Predicted effects of sequential replacements in a nanobody against a Peregrinibacteria pyrophosphokinase

The target was 2-amino-4-hydroxy-6-hydroxymethyldihydropteridine diphosphokinase from an unclassified member of Candidatus Peregrinibacteria.

Target sequence: MIYYLGLGTNLGDKELNLKNAIFELGKKAKILKKSSIYYSKPMGPKNQEDFLNMAVKIEADLEPLALLEFVKKLEKEMGRIKIKKWGPRIIDIDILFVEGKEKRKKKKEIFDGGEKLIIPHKGILEREFVLYPLEEIAPGLIAEFFNEKWEEIIKKAKYKVDLSQTKAII

Starting nanobody, numbered sequentially along the chain: QVKLEESGGGLVQAGGSLRLSCAASGRISDTHIMGWFRQTPGKERELVAAIFWNSPATHYADSVKGRFTISRDNAKSTVYLQMNSLKPEDTAVYYCAANDSSGNWAYWGPGTQVTVSS

Predicted complex (target, then binder):
Amino acid sequence: MIYYLGLGTNLGDKELNLKNAIFELGKKAKILKKSSIYYSKPMGPKNQEDFLNMAVKIEADLEPLALLEFVKKLEKEMGRIKIKKWGPRIIDIDILFVEGKEKRKKKKEIFDGGEKLIIPHKGILEREFVLYPLEEIAPGLIAEFFNEKWEEIIKKAKYKVDLSQTKAII
Amino acid sequence: QVKLEESGGGLVQAGGSLRLSCAASGRISDTHIMGWFRQTPGKERELVAAIFWNSPATHYADSVKGRFTISRDNAKSTVYLQMNSLKPEDTAVYYCAANDSSGNWAYWGPGTQVTVSS
Repeated sequence: MIYYLGLGTNLGDKELNLKNAIFELGKKAKILKKSSIYYSKPMGPKNQEDFLNMAVKIEADLEPLALLEFVKKLEKEMGRIKIKKWGPRIIDIDILFVEGKEKRKKKKEIFDGGEKLIIPHKGILEREFVLYPLEEIAPGLIAEFFNEKWEEIIKKAKYKVDLSQTKAII
Repeated sequence: QVKLEESGGGLVQAGGSLRLSCAASGRISDTHIMGWFRQTPGKERELVAAIFWNSPATHYADSVKGRFTISRDNAKSTVYLQMNSLKPEDTAVYYCAANDSSGNWAYWGPGTQVTVSS
């Protein structure tokens, strides 16, 4: 199955956190594409550091809920500590899109005994830090899925990136 | 490597229009995003507009939305900036830029002057 994941970090060695997350994902999946790193301001308290965000395209022989379990375990092992709500994050890993052997069609709501995984990620249309990385590695995916032109989608986005400061992923 | 060269700058009256061109040569296929930056005297450069090389996706600074249009012609390896309803505050040196395959804004043209008179 093909998955599109969002990665975010605003604590510690942020570039290393992204690199380490990609390395760990590579143990269970084939990394097909990696976006640039995008800068964004924190959505919550302003006394946090800026976020670095990117997207990756992977191929994994895992069902969506199995992948969710794996990425949540990885976040925990990398030291995502929720001492207080909305604290700094070493790593966040989100499942943005899933596609099978078929074209970029259909995603699904996935239920597991009261847990719910919604694909695509619910908030993506408001978040430039998801939209730009994903468009870089999957041109036209967002516009096709939502049946809307890019300019209309991006016009409505609330959470901005500083596109002038994109970085390489090493 | 990518080499960039701007053209189309000049003097125009407020309310007028101008079209900038950026000719690119070299390994353009390694570039993901191209854009126009501008710099006014005494200020830092600002991103004005950007376009993805392999997607119709574009980005505009708030100050130019609805007035400026970025476009590209991949066959000619050229990026354009159509500037309409020009204002004196649009006066700047305009730079074409491209990011490298890793995401850094690594390639820059020498710049072209745009002057908008009252």

All structures and outcomes below are computed: each verdict comes from a model's prediction of the complex, and none was measured in an assay.

Trial 1. The replacement was I33D, in CDR1 of the binder. In the starting design, the nonpolar I33 made only light contact with target residue Y38. The variant was predicted to destabilize the complex severely, so the starting design remained the current lead. The model gave no reliable placement for D33. A likely reason is that a negative charge was a poor substitute for a nonpolar side chain beside the aromatic ring of Y38.

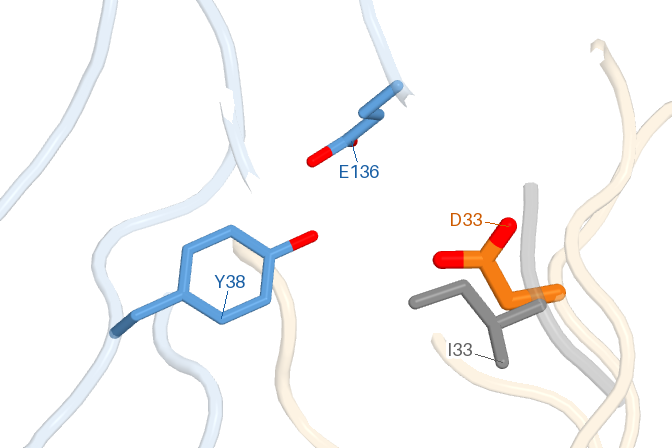
Close-up of I33D laid onto the earlier design's pose, with the old side chain in gray, the new one in orange and target residues Y38 and E136 in blue. Here and below, any dashes link polar atoms that lie close in one sampled model; the description keeps to bonds found in a majority of the models.

Trial 2. Three binder replacements were made together: A50K in CDR2, and N104D and W105L in CDR3. A50 lightly touched target L163. The N104 side chain hydrogen-bonded to the backbone of A168, while W105 bonded to the backbone of L163 and S164 and packed against S164. Predicted affinity decreased greatly, and the lead was kept. No trustworthy interface was modelled. Leucine cannot form the hydrogen bonds made by tryptophan, which may have contributed, but the three effects cannot be separated.

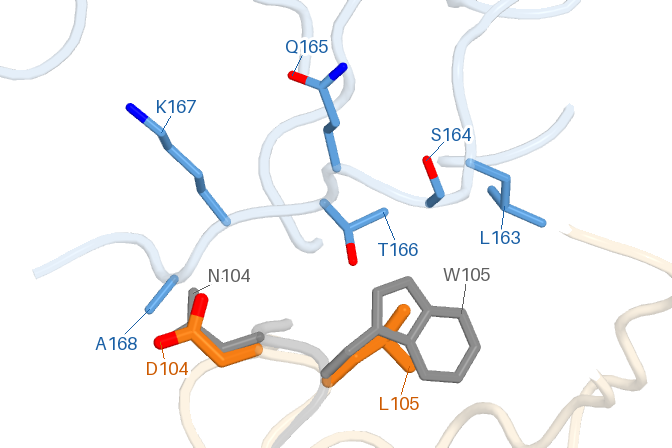
Close-up of N104D and W105L laid onto the earlier design's pose, with target residues L163, S164, Q165, T166, K167 and A168.

Trial 3. This trial combined I33R in CDR1 with F52R and N54S in CDR2. I33 sat lightly against target Y38, F52 packed on Y132, E135 and E136, and N54 brushed P139. The triple variant ranked far worse than the current lead, which stayed in place. Its predicted pose was too uncertain to assign new contacts. Arginine could in principle attract the two glutamates, yet any such gain was evidently not enough; the loss of the aromatic F52 surface is one possible cause.

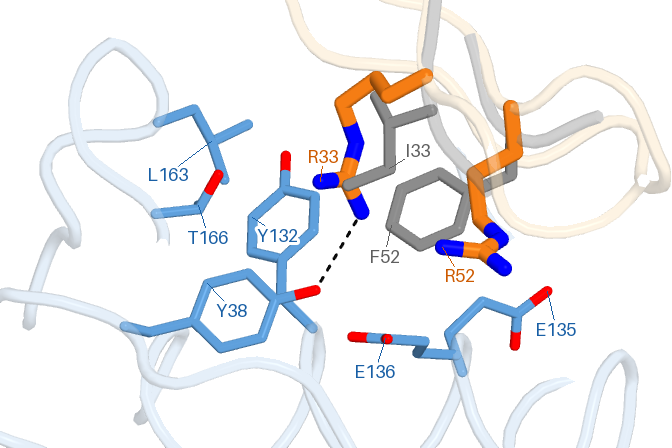
Close-up of F52R and I33R, with target residues Y38, Y132, E135, E136, L163 and T166.

Trial 4. The replacements were A50G and S55Q in CDR2 and W105Y in CDR3. A50 had slight contact with target L163, S55 hydrogen-bonded to and packed on E135, and W105 held the backbone of L163 and S164 while covering S164. The variant was expected to be a far weaker binder, and the lead did not change. Again the model proposed no dependable pose. Tyrosine is aromatic but smaller than tryptophan, so lost coverage at position 105 may have mattered; S55Q and A50G remain equally open to blame.

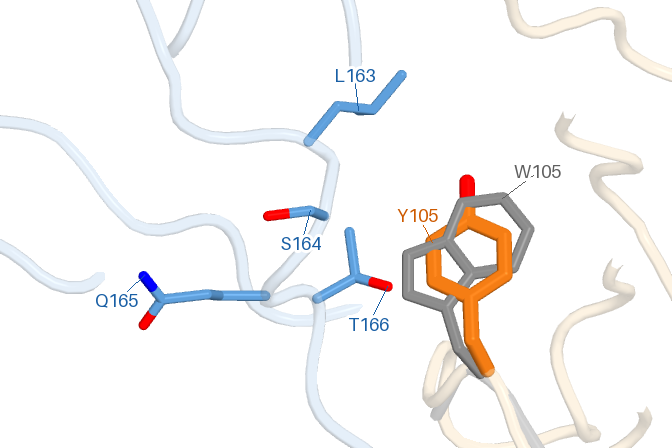
Close-up of W105Y laid onto the earlier design's pose, with target residues L163, S164, Q165 and T166.

Trial 5. A single replacement, G103A, was made in CDR3. The backbone of G103 hydrogen-bonded to target T166. With alanine there, the complex was predicted to be more stable, and G103A was carried forward as the current lead. A103 made only light contact with A168, and the bond to T166 disappeared, as did the backbone pairing and packing of neighbouring S102 with A168. The listed contacts therefore do not explain the improvement.

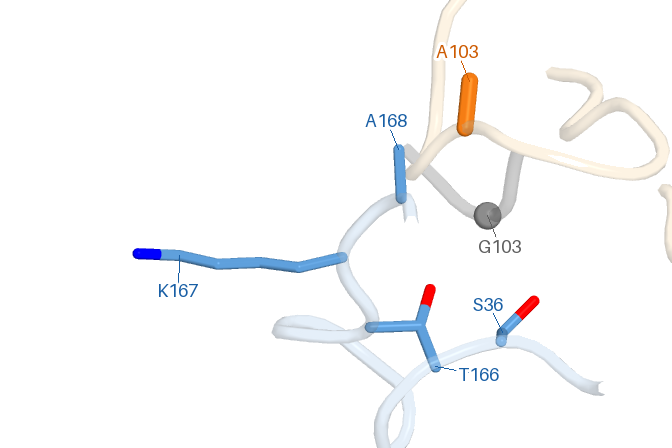
Close-up of G103A, with target residues S36, T166, K167 and A168.

Trial 6. Starting from the A103 lead, F52L and T58I in CDR2 were combined with A103S in CDR3. F52 packed on target Y132, E135 and E136; T58 lay lightly against Y132 and W150; A103 just reached A168. Predicted affinity fell sharply, and the A103 lead was retained. No contacts could be assigned with confidence. Leucine is nonpolar but lacks the aromatic ring of phenylalanine, a plausible though unproven source of the loss within this group.

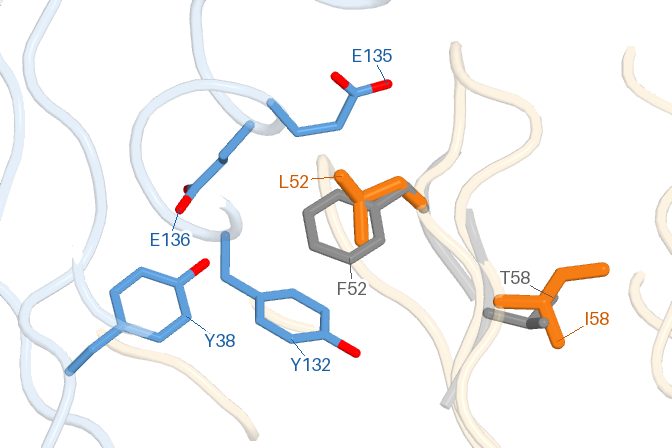
Close-up of F52L and T58I, with target residues Y38, Y132, E135 and E136.

Trial 7. Three CDR3 replacements were tested: N99Q, A103G and N104R. In the lead, N99 hydrogen-bonded to target S36, A103 touched A168 lightly, and N104 packed on T166 and K167. The variant ranked about level with the lead, which was not replaced. Q99 now bonded to T166, the G103 backbone regained its bond to T166, and R104 made light contact with T166 and A168. Binder K65 also came near K160, a pairing of like charges. New polar contacts may have offset the weaker packing at position 104.

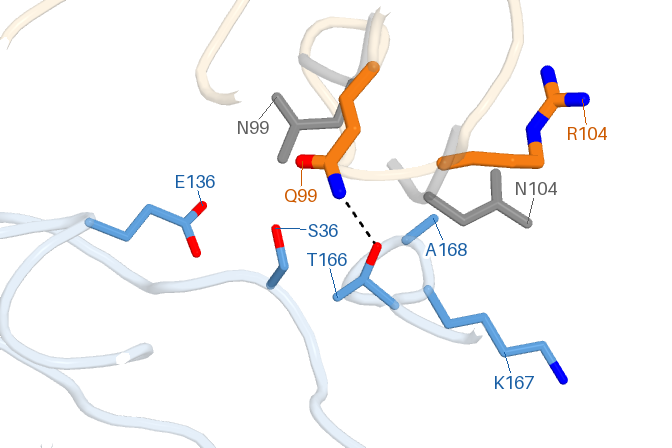
Close-up of N104R and N99Q, with target residues S36, E136, T166, K167 and A168.

Trial 8. The set was H32Y in CDR1 with N99Q and S101T in CDR3. H32 hydrogen-bonded to and packed on target E136, N99 bonded to S36, and S101 had no steady target contact. This combination was predicted to destabilize the complex strongly, leaving the lead as it was. The interface was not confidently resolved. Since Q99 had been tolerated in Trial 7, suspicion shifts towards H32Y or S101T, perhaps through the larger tyrosine, but neither was isolated.

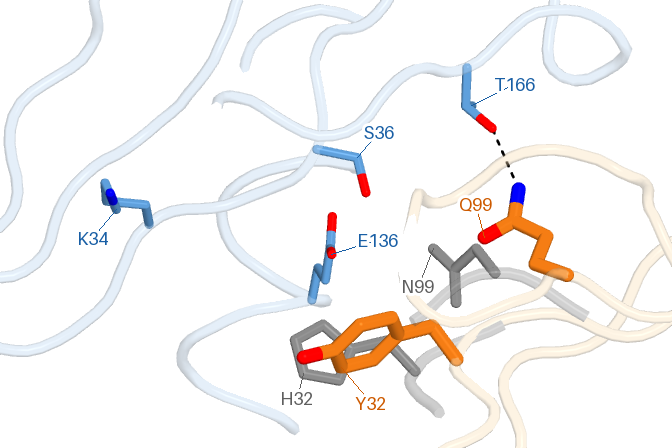
Close-up of N99Q and H32Y, with target residues K34, S36, E136 and T166.

Trial 9. F52M, A57P and T58N were introduced together in CDR2. F52 covered target Y132, E135 and E136, A57 packed on E135 and W150, and T58 lightly contacted Y132 and W150. The outcome was a much weaker predicted binder; the lead stood. The model offered no firm arrangement for the new side chains. Methionine, like leucine before it, is nonpolar without being aromatic, so loss of the ring at position 52 is a consistent explanation, although proline at 57 could also have disturbed the loop.

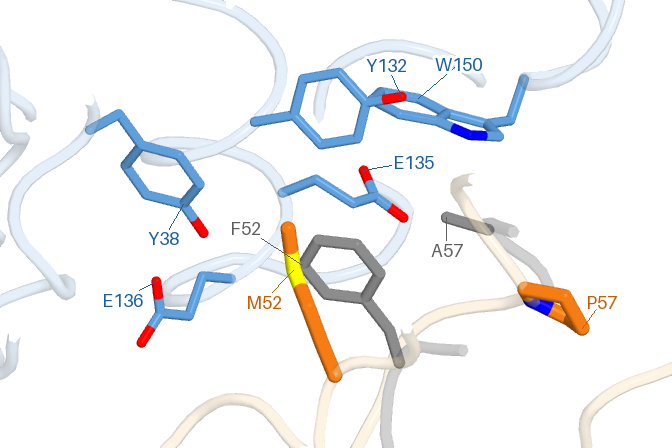
Close-up of F52M and A57P, with target residues Y38, Y132, E135, E136 and W150.

Trial 10. A103N was tested alone in CDR3, where A103 lightly met target A168. The variant ranked worse than the lead, a plain loss rather than a collapse, and was not adopted. Its pose was uncertain. Asparagine is larger and more polar than alanine, which may have suited the space beside A168 less well.

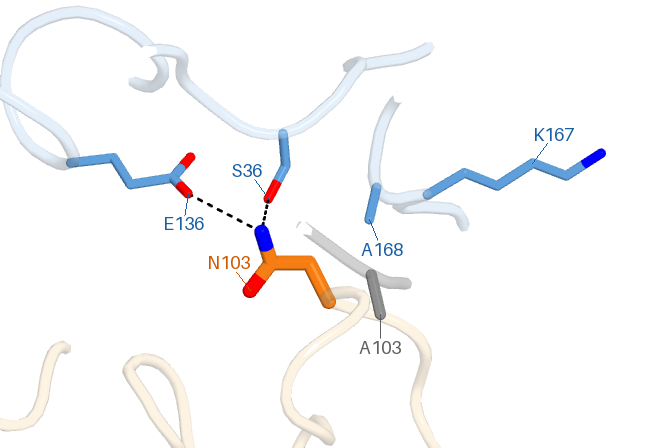
Close-up of A103N, with target residues S36, E136, K167 and A168.

Trial 11. The CDR3 replacements N99K, A103G and N104Q were made together. N99 hydrogen-bonded to target S36, A103 grazed A168, and N104 packed on T166 and K167. This variant was expected to bind more strongly and became the current lead, with glycine restored at position 103. The binder shifted on the target: K99 lightly touched L163 and Q165, G103 neared S36, I37 and Q165, and Q104 packed on K167. Binder I33 packed on Y38, while F37 and W108 packed on T166. This added packing may have helped, but no single replacement can be credited.

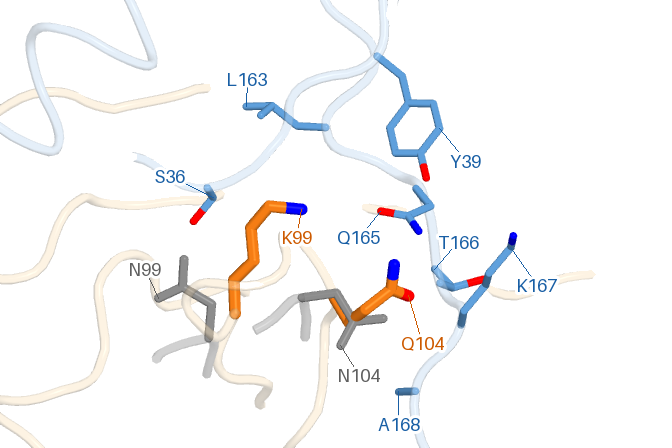
Close-up of N104Q and N99K, with target residues S36, Y39, L163, Q165, T166, K167 and A168.

Trial 12. H32L was tested alone in CDR1. H32 hydrogen-bonded to and packed on target E136. Predicted affinity was essentially unchanged, so the lead kept its histidine. L32 still packed on E136 but could not hydrogen-bond through its side chain. The pose moved, giving K99 a bond to S36 and H59 packing on Y132, while I33, F37 and W108 lost their packing. These gains and losses may have roughly cancelled.

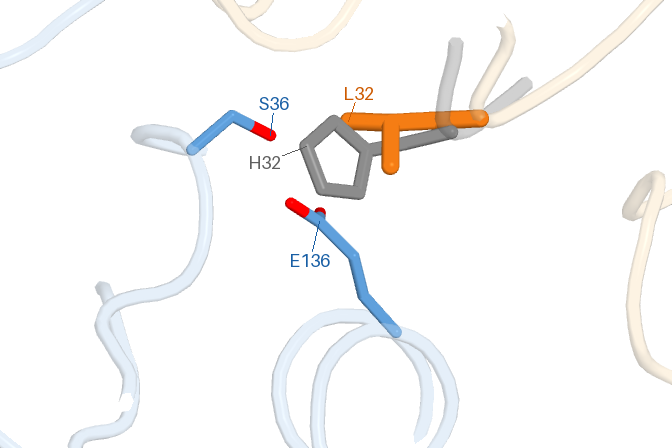
Close-up of H32L, with target residues S36 and E136.

Trial 13. T31V in CDR1 was combined with N54G and P56G in CDR2. Neither T31 nor P56 had a steady target contact; N54 lightly touched P139. The variant ranked worse, and the lead was unchanged. V31 and G56 remained free of steady contact, and G54 still only brushed P139. The pose shifted: K99 gained a bond to T166 and S102 paired with the backbone of A168, but I33, F37 and S55 lost packing on Y38, T166 and E135 respectively. That lost packing may have outweighed the new bonds.

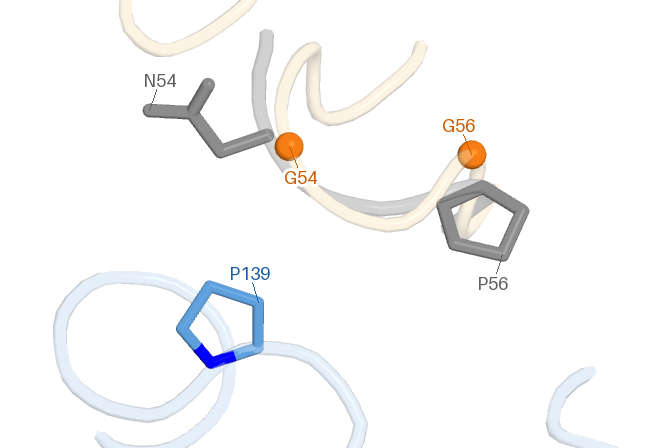
Close-up of N54G and P56G, with target residue P139.

Trial 14. K99I was tested alone in CDR3, where K99 had light contact with target L163 and Q165. Despite its modest footprint, the replacement was predicted to destabilize the complex greatly, and K99 was retained. I99 packed on T166, and the shifted pose brought S102 into backbone pairing with A168, yet I33, F37 and W108 lost their packing. Loss of a charged, polar side chain in a region with polar target groups is a possible reason, though the contacts do not fully account for so large a drop.

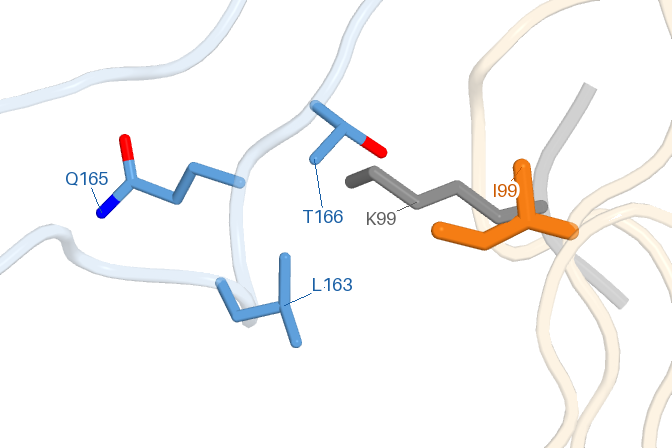
Close-up of K99I, with target residues L163, Q165 and T166.

Trial 15. T31V and H32L in CDR1 were joined by P56G in CDR2. T31 and P56 lacked steady target contacts, whereas H32 bonded to and packed on E136. The complex was predicted to be more stable, and all three replacements were carried into the current lead. L32 touched E136 only lightly, and G56 came near E151. In the shifted pose, N54 packed on P139 and H59 on Y132, although I33, F37 and S55 gave up packing. The new CDR2 contacts may have contributed; the trial does not show which replacement mattered.

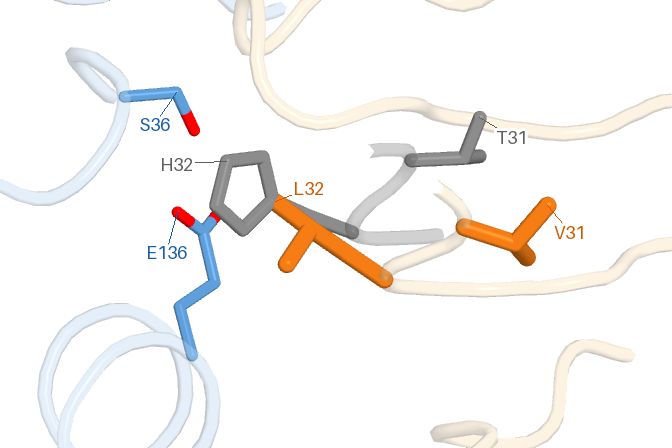
Close-up of H32L and T31V, with target residues S36 and E136.

Trial 16. T58V and H59F in CDR2 accompanied S102L in CDR3. The T58 backbone bonded to target W150, H59 bonded to Y132 and packed on Y132 and L163, and S102 paired with the backbone of I169. Predicted affinity dropped heavily, and the lead was kept. V58 preserved its backbone bond and packed on E151; F59 kept the packing but lost the bond to Y132; L102 lost its pairing with I169. Those two missing bonds may explain part of the decline.

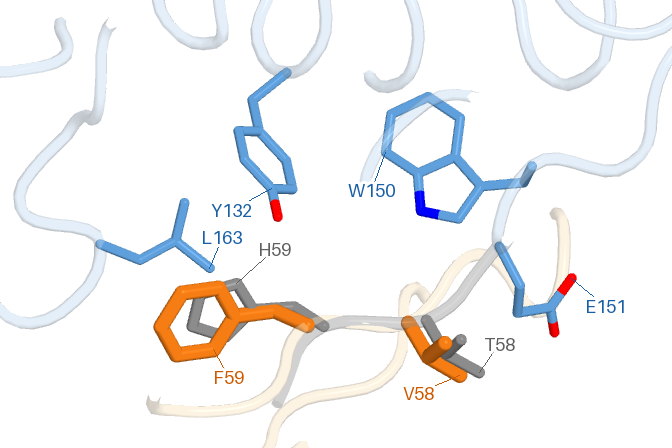
Close-up of T58V and H59F, with target residues Y132, W150, E151 and L163.

Trial 17. The replacements were F52I in CDR2 and S102I and W105T in CDR3. F52 packed on target Y132, E135 and E136, S102 paired with the backbone of I169, and W105 bonded to the backbone of L163 and packed on S164. The variant was expected to be a far poorer binder, so nothing was carried forward. No confident interface emerged. Both aromatic side chains had been removed at once, a likely but unseparated cause.

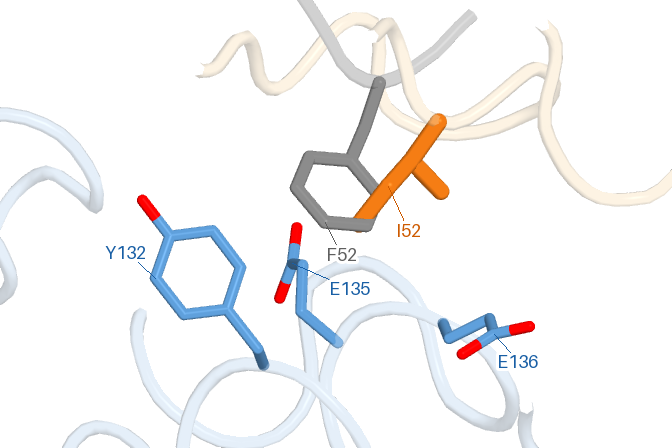
Close-up of F52I, with target residues Y132, E135 and E136.

Trial 18. H59R was tested alone in CDR2. H59 hydrogen-bonded to target Y132 and packed on Y132 and L163. The variant ranked far worse, and H59 was retained. R59 kept the packing, formed a salt bridge with E128 and bonded to the backbone of V161, but lost the bond to Y132. Elsewhere, K99 lost its bond to T166, S102 its pairing with I169, and Q104 its packing on A168. The larger, charged side chain may have gained local contacts at the expense of the CDR3 interface.

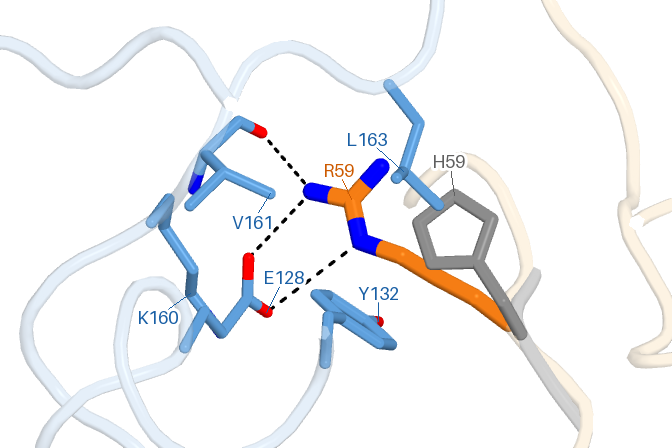
Close-up of H59R, with target residues E128, Y132, K160, V161 and L163.

The best design overall was the lead from Trial 15, carrying T31V, H32L, P56G, N99K and N104Q relative to the start. It was predicted to bind far more strongly than the starting design, with moderate confidence in its interface.

Final design: QVKLEESGGGLVQAGGSLRLSCAASGRISDVLIMGWFRQTPGKERELVAAIFWNSGATHYADSVKGRFTISRDNAKSTVYLQMNSLKPEDTAVYYCAAKDSSGQWAYWGPGTQVTVSS

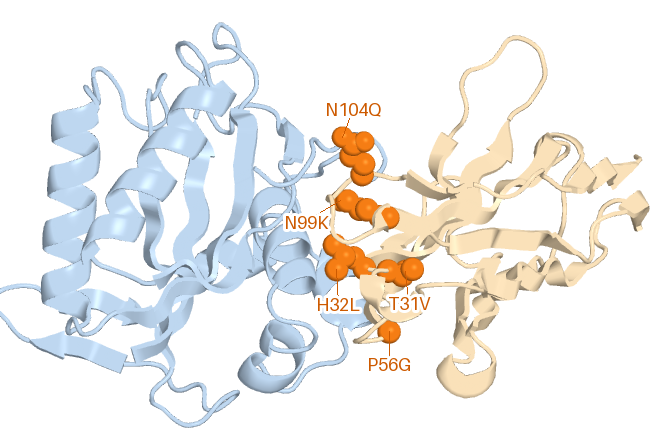
The whole final complex, with the target in pale blue, the binder in pale orange and the side chains that differ from the start as orange spheres.

For this target, the predictions favor a broad CDR2 contact on the helices, joined to a polar and aromatic CDR3 contact on the C-terminal loops. At position 52, they favor keeping phenylalanine against Y132, E135 and E136: arginine, leucine, methionine and isoleucine all appeared in losing variants, though never alone. Position 59 favors histidine, which combines packing with a bond to Y132; arginine failed alone, and phenylalanine failed in a group.

In CDR3, lysine at 99 is favored over isoleucine. In the final model it bonded to S36 and T166 and formed a salt bridge with E136. Tryptophan at 105 appears worth keeping for its packing on S164 and bond to the L163 backbone, although its replacements were tested only in groups. Position 103 favors small glycine or alanine over asparagine. Glutamine suits 104 in the final design, and serine at 102 supports backbone pairing with I169.

A nonpolar residue at 33 is favored near Y38, and aspartate there should be avoided. Leucine at 32 is acceptable, but its benefit alongside V31 and G56 remains unassigned. Above all, the predictions caution against trading the shared interface for one new contact, even a salt bridge.